The target is the 30S ribosomal protein S17 of a Thermoproteota archaeon.

Target sequence: MSSAERPKYEVKVIRLERAVRTRKEVKEKVKEMLGSSVVRKFSKDAVDCPVLGKRVSFVECYVCPNFIRRFKGVVHCRGEPISSSEE

Starting nanobody binder, numbered sequentially along the chain: QVQLQESGGGLVQPGGSLRLSCAASGFTFSNYLIYWVRQAPEKGLEWVSTIDKGGDDEYYKDSVKGRFTVSRDNAKNTLYLQMNSLKPEDAAQYYCAKLDRYKYKSGSYSDSRGQGTQVTVSS

Modelled complex:
């Protein structure tokens, strides 16, 4: 099993002046999985998601199935469609 | 089928050490966030530690920083938690948990969890 997966997209992380809005349900789940400090650490980070065609918080991106890793301020993304079964 | 099996719990004195393991099967281990939670009697689940999918970044609850070390071995499909300087407040059933599904549009989730392993710290 390969530990290094090639991304379809490399997406720059954008640091904002203010905390990025993260949906309440996502924020609560991430706190259960990573703790409140991680949510706060990344609260001003966003990505322009090529799959959804919009800006999303890095916190939402981090738990997305397409997330591979964050390396040197860049997200490596599998870029697969978000299917209707995942709506 | 997805299986997670925790082991390595036991009875220790305060200040003692334990190493927990979480053996995983039925999924591509390196593709998933897998993390440690614990539950003391009559308490809710409490997050303890997470390691990212590649094993590069480690996150800890503040009360365990410097005492616990999380690691993963993607070749062996195993998550570890090294627990040093154990305190009575660390006594709990420890579980590894896997995020099975995240539906981006709805924000809904499902998780898999093992049956847990008991850590008891007695003076």

All structures and outcomes here are computed predictions, and none has been checked by experiment.

## Mutant 1

The binder mutant p.Tyr102Val/p.Ser106Lys/p.Tyr109Asp ranks far worse than the starting design. In the original CDR3, Tyr102 hydrogen-bonds to target Arg23 and rests on target Val26 and Val63, while Tyr109 lies against target Glu25 and Lys29. Binder Ser106 is peripheral. Losing both rings is a plausible cause, but the mutant cannot be placed reliably on the target.

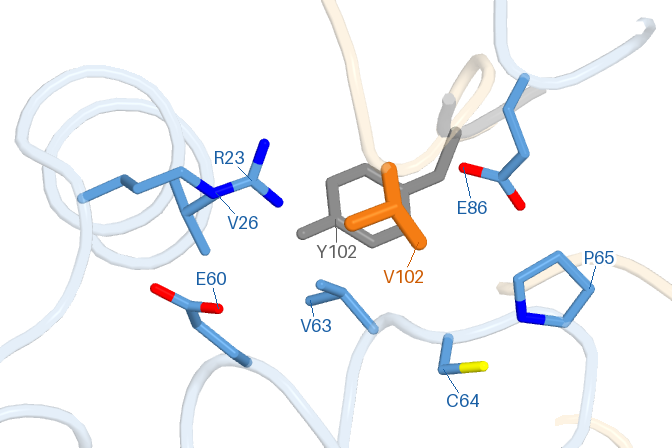
The p.Tyr102Val swap, with the old side chain gray, the new one orange, and target residues including Arg23, Val26 and Val63 blue. Here and below, any dashes link polar atoms that lie close in one sampled model; a bond that most other predictions lack is treated as absent in the text.

## Mutant 2

The calculation disfavors p.Thr28Ile/p.Leu33Pro/p.Ser106Ile. Of the replaced binder residues, only Leu33 in CDR1 has substantial contacts, with target Met33 and Tyr62. Proline could remove that packing and distort the backbone, though there is no dependable model of the complex to confirm this.

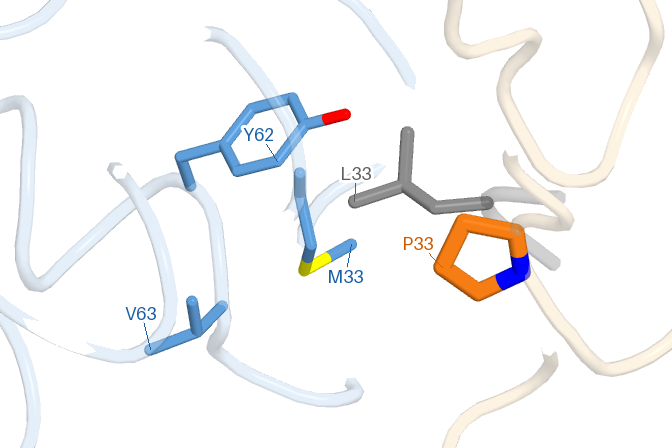
Binder p.Leu33Pro beside target Met33, Tyr62 and Val63.

## Mutant 3

On its own, p.Tyr109Asn is expected to reduce affinity. Asparagine still meets target Lys29, but loses the tyrosine's packing against target Glu25 and its hydrogen bonds to the backbone of Glu25 and Val26. Binder Lys103, Tyr104 and Lys105 also lose contacts, suggesting that the large ring helps position the rest of CDR3.

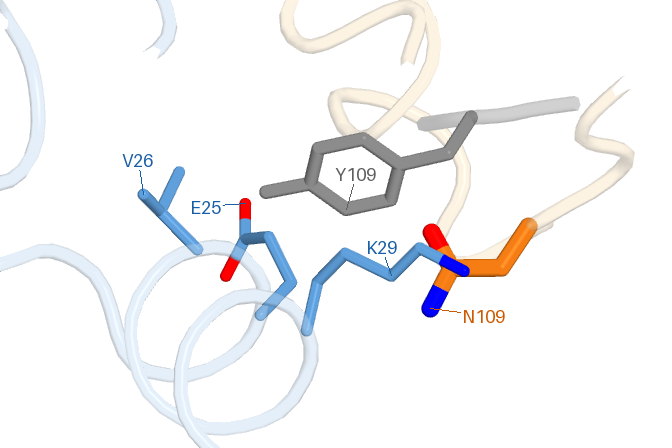
Binder p.Tyr109Asn with target Glu25, Val26 and Lys29.

## Mutant 4

The pair p.Lys103Phe/p.Tyr109Val is predicted to be harmful. Binder Phe103 lies against target Ser85, whereas the lysine reached the acidic Glu86 and Glu87. Binder Val109, like asparagine before it, retains only target Lys29. A small hydrophobic group may be a poor substitute for the ring, although either swap could be responsible.

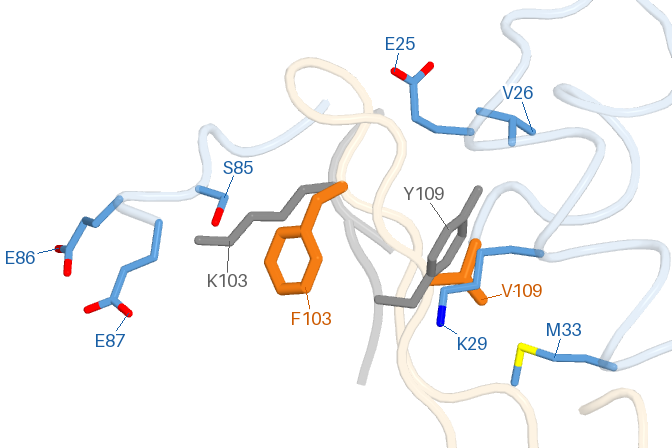
Binder p.Lys103Phe/p.Tyr109Val with target Glu25, Lys29 and Ser85 to Glu87.

## Mutant 5

Combining p.Tyr102Gly/p.Lys103Gly/p.Asp111Tyr is expected to hurt severely. The swaps remove side chains that meet target Arg23, Val26, Val63, Glu86 and Glu87, along with a salt bridge to target Lys29. Consecutive glycines may also make CDR3 too flexible, but no trustworthy binding geometry emerges.

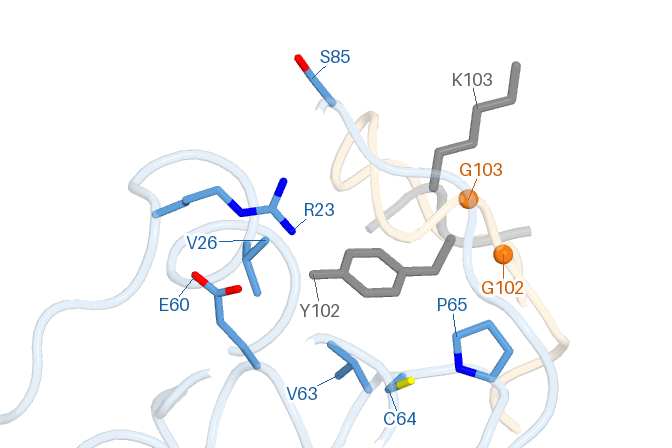
Binder p.Tyr102Gly/p.Lys103Gly near target Arg23, Val26, Val63 and Ser85.

## Mutant 6

With p.Tyr104Phe/p.Asp111Thr, the ranking hardly moves. Binder Phe104 keeps the backbone hydrogen bond to target Arg23 and trades contact with target Lys54 for Cys64 and Ile82. Binder Thr111 gives up the salt bridge to target Lys29, so that bridge is perhaps dispensable, or its loss is offset. The starting sequence remains the best design so far.

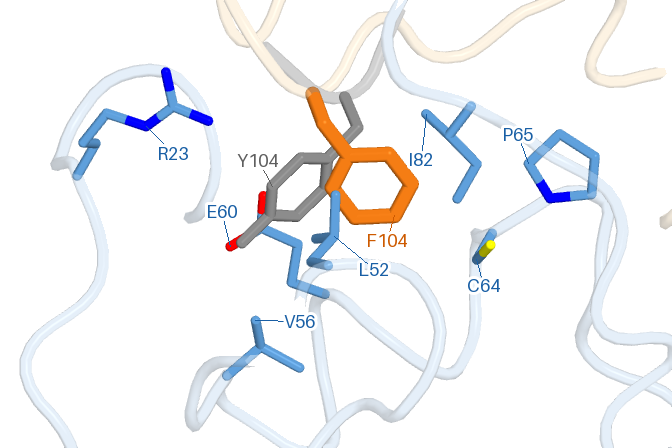
Binder p.Tyr104Phe among target Arg23, Leu52, Glu60, Cys64 and Ile82.

## Mutant 7

The CDR2 swap p.Gly54Gln ranks better and is carried forward. Glycine has no consistent partner, and glutamine only grazes target Glu5, Ile68 and Arg69. Among several shifts elsewhere, binder Tyr59 gains a hydrogen bond to target Tyr62, and binder Leu33 replaces Tyr102 against target Val63. The benefit may therefore come from a subtle reseating of the interface.

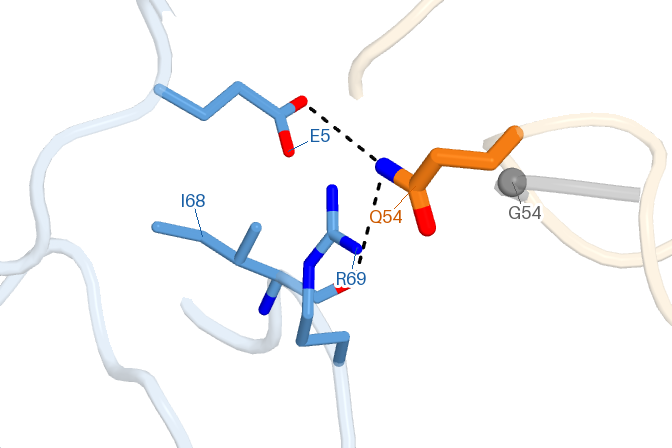
Binder p.Gly54Gln facing target Glu5, Ile68 and Arg69.

## Mutant 8

Relative to the Gln54 design, p.Arg101Ile/p.Asp111Leu is strongly disfavored by the calculation. Binder Arg101 had skimmed target Ser85 and Glu86, and Asp111 had paired with target Lys29. Hydrophobic side chains may suit these polar surroundings poorly, but the mutant's placement is too uncertain to tell.

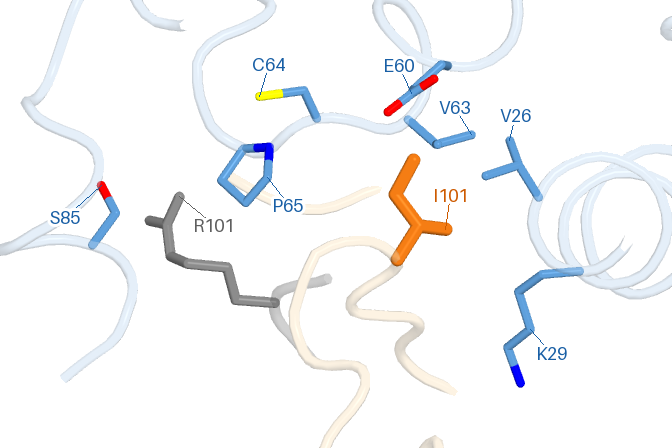
Binder p.Arg101Ile, laid onto the earlier design's pose, with target Glu60, Val63, Pro65 and Ser85.

## Mutant 9

The swap p.Tyr109Phe is predicted to be harmless, but brings no clear gain and is not kept. Phenylalanine preserves packing with target Val26 and Lys29 and adds Val63, while binder Tyr59 loses its hydrogen bond to target Tyr62. Set beside the asparagine result, this suggests that the ring matters more than its hydroxyl.

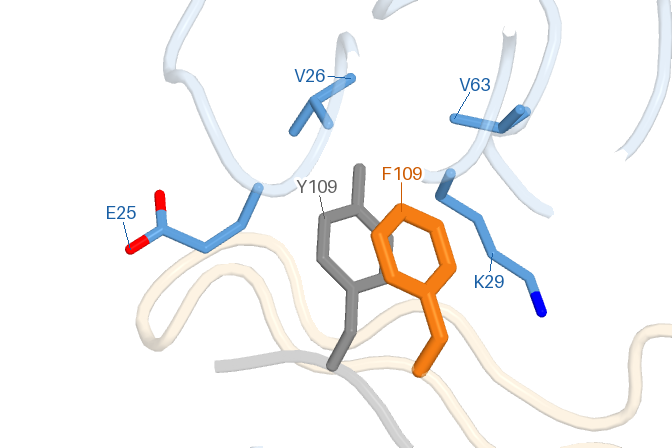
Binder p.Tyr109Phe against target Glu25, Val26, Lys29 and Val63.

## Mutant 10

Shortening a CDR1 side chain with p.Leu33Val is expected to hurt. Valine still touches target Met33 but no longer reaches Val63. Despite new contacts elsewhere, binder Asn31 lets go of target Arg78, and binder Lys53 loses a hydrogen bond to the backbone of target Cys64. Leucine's extra length appears useful for spanning this hydrophobic patch.

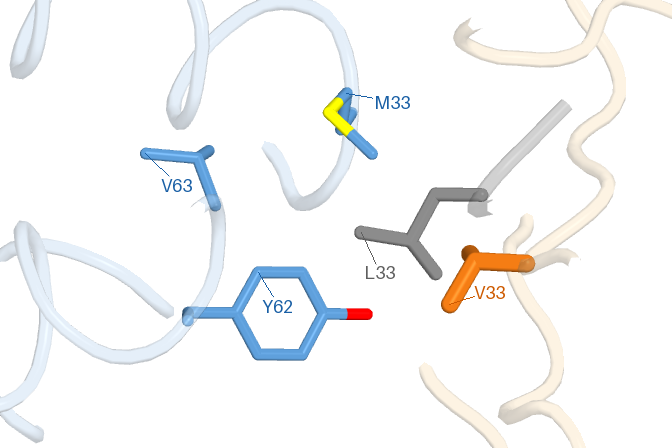
Binder p.Leu33Val beside target Met33, Tyr62 and Val63.

## Mutant 11

The combination p.Arg101Lys/p.Tyr102Val/p.Gly107Ser ranks worse than the best design so far. Binder positions 101 and 107 make only glancing contacts before and after. Binder Val102 loses both the hydrogen bond to target Arg23 and the packing with target Val26, making it the likeliest cause, though it is not tested alone.

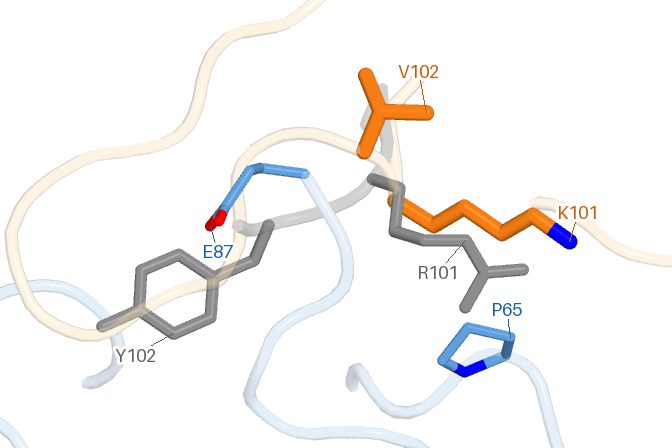
Binder p.Arg101Lys/p.Tyr102Val near target Pro65 and Glu87, with the old binder laid onto the new pose.

## Mutant 12

Reduced affinity is expected for p.Tyr102His. Histidine abandons the tyrosine's contacts with target Arg23 and Val26 and merely brushes target Cys64 and Pro65. This isolated swap suggests that a smaller, more polar ring cannot provide tyrosine's combination of packing and hydrogen-bonding reach.

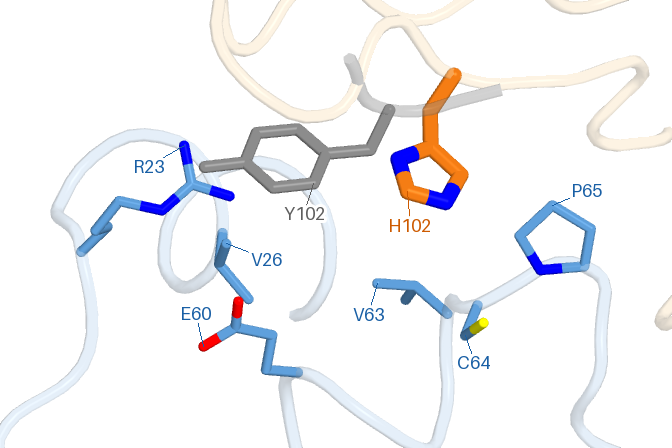
Binder p.Tyr102His with target Arg23, Val26, Cys64 and Pro65.

## Mutant 13

The triple swap p.Asp56Gly/p.Tyr109Phe/p.Asp111Thr ranks far better, and all three changes join Gln54 in the best design so far. Binder Phe109 keeps target Val26 and Lys29 and extends to the hydrophobic Val30, Met33 and Val63. Removing binder Asp111 sacrifices the salt bridge to target Lys29 but also ends a close approach to the like-charged target Glu32.

Binder position 56 makes no lasting contact either way, yet nearby Asp52 gains a hydrogen bond to target Tyr62 as Tyr59 loses its own. Binder Gln54 and Tyr59 now rest against target Ile68 and Phe42, respectively. Since Phe109 alone changes little, as does Thr111 in mutant 6, the gain may reflect Gly56 or cooperation among the swaps.

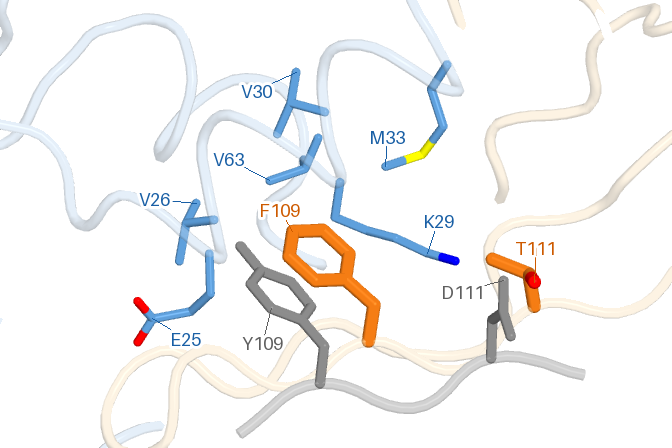
Binder p.Tyr109Phe/p.Asp111Thr with target Val26, Lys29, Val30, Met33 and Val63.

## Mutant 14

Adding p.Asp52Ile/p.Lys53Leu/p.Ser106Glu is predicted to be very harmful. Binder Ile52 touches target Tyr62 without the aspartate's hydrogen bond. Binder Leu53 meets target Arg69 but loses the lysine's hydrogen bonds to the backbone of target Cys64 and Phe67. Binder position 106 stays marginal, and the nanobody shifts on the target. The lost polar bonds probably outweigh any relief from removing a positive charge near target Arg78.

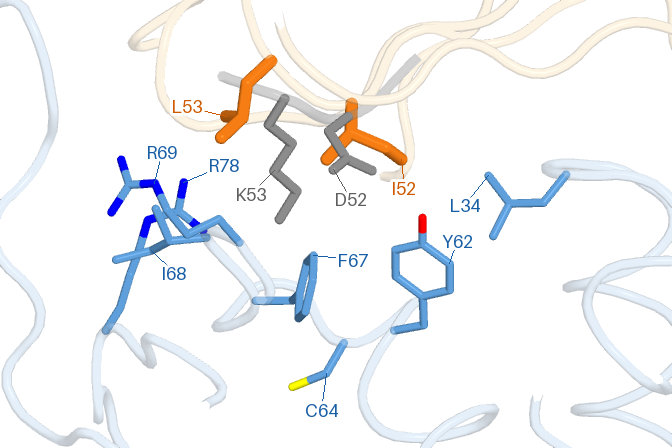
Binder p.Asp52Ile/p.Lys53Leu among target Tyr62, Cys64, Phe67, Arg69 and Arg78.

## Mutant 15

The calculation is essentially indifferent to p.Lys103Ser, and the best design so far is unchanged. The lysine lay against target Glu86, which the short serine scarcely reaches. Binder Lys105 also loses its packing and backbone hydrogen bond with that glutamate, so these contacts may contribute little here.

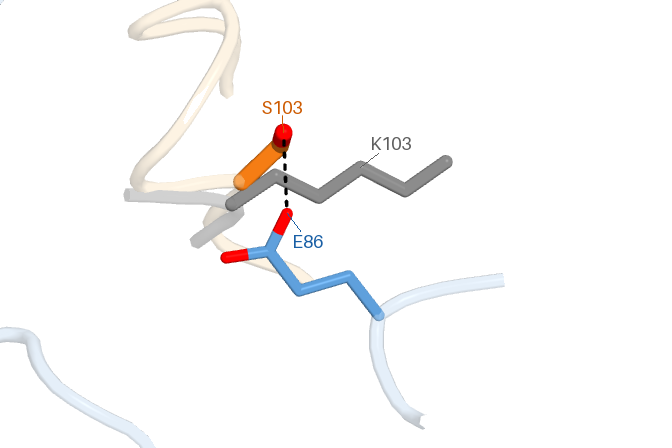
Binder p.Lys103Ser next to target Glu86.

## Mutant 16

Together, p.Ile34Val/p.Lys103Ser are expected to enhance affinity, and both are kept. Binder Ser103 now hydrogen-bonds to target Glu86 in place of the lysine's packing. The backbone of binder Gln54 gains a hydrogen bond to target Arg69, while binder Tyr102 loses one to target Glu60. Because the serine alone is neutral, binder Val34 seems to make the difference, alone or jointly with it. Neither isoleucine nor valine there has a stable target contact, so the contacts do not explain how.

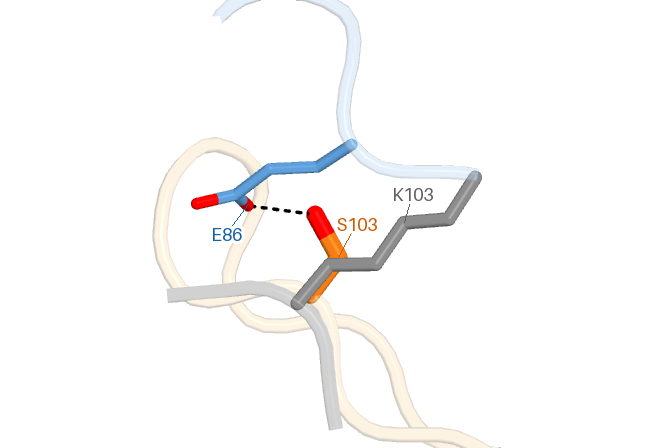
The p.Lys103Ser swap of this binder mutant, with target Glu86.

## Final design

The best design overall is mutant 16, which carries p.Ile34Val/p.Gly54Gln/p.Asp56Gly/p.Lys103Ser/p.Tyr109Phe/p.Asp111Thr. It ranks far better than the start, and its interface is predicted with confidence.

Final sequence: QVQLQESGGGLVQPGGSLRLSCAASGFTFSNYLVYWVRQAPEKGLEWVSTIDKQGGDEYYKDSVKGRFTVSRDNAKNTLYLQMNSLKPEDAAQYYCAKLDRYSYKSGSFSTSRGQGTQVTVSS

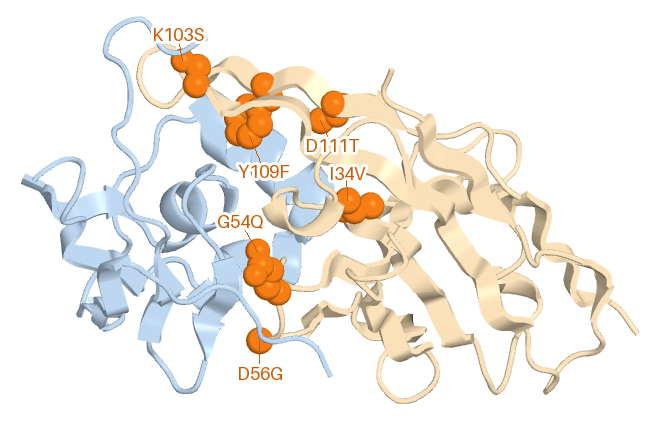
The whole final complex, with the target pale blue, the binder pale orange, and side chains that differ from the start as orange spheres.

The predictions favor a binder that covers the target's hydrophobic helical surface with large side chains. At binder position 109 this means an aromatic ring, with phenylalanine reaching target Val26, Val30, Met33 and Val63. Tyrosine is preferred at binder position 102, where it combines packing with a hydrogen bond to target Arg23, and leucine at 33, against target Met33 and Tyr62. Binder Tyr35, Trp47, Thr50, Tyr59 and Leu99 complete the cover around target Met33 and Leu34, although they are never varied.

Around this core, the calculation favors polar partners: binder Asp52 for target Tyr62, Lys53 for the target backbone at Cys64 and Phe67, and Gln54 for target Glu5, Ile68 and Arg69. Binder Val34, Gly56, Ser103 and Thr111 are supported only in combination, and the salt bridge to target Lys29 appears optional.

The predictions argue against smaller side chains at binder positions 33, 102 and 109. They also disfavor hydrophobic replacement of the binder's charged pairs at 52 and 53 or at 101 and 111, although that evidence comes only from combined swaps.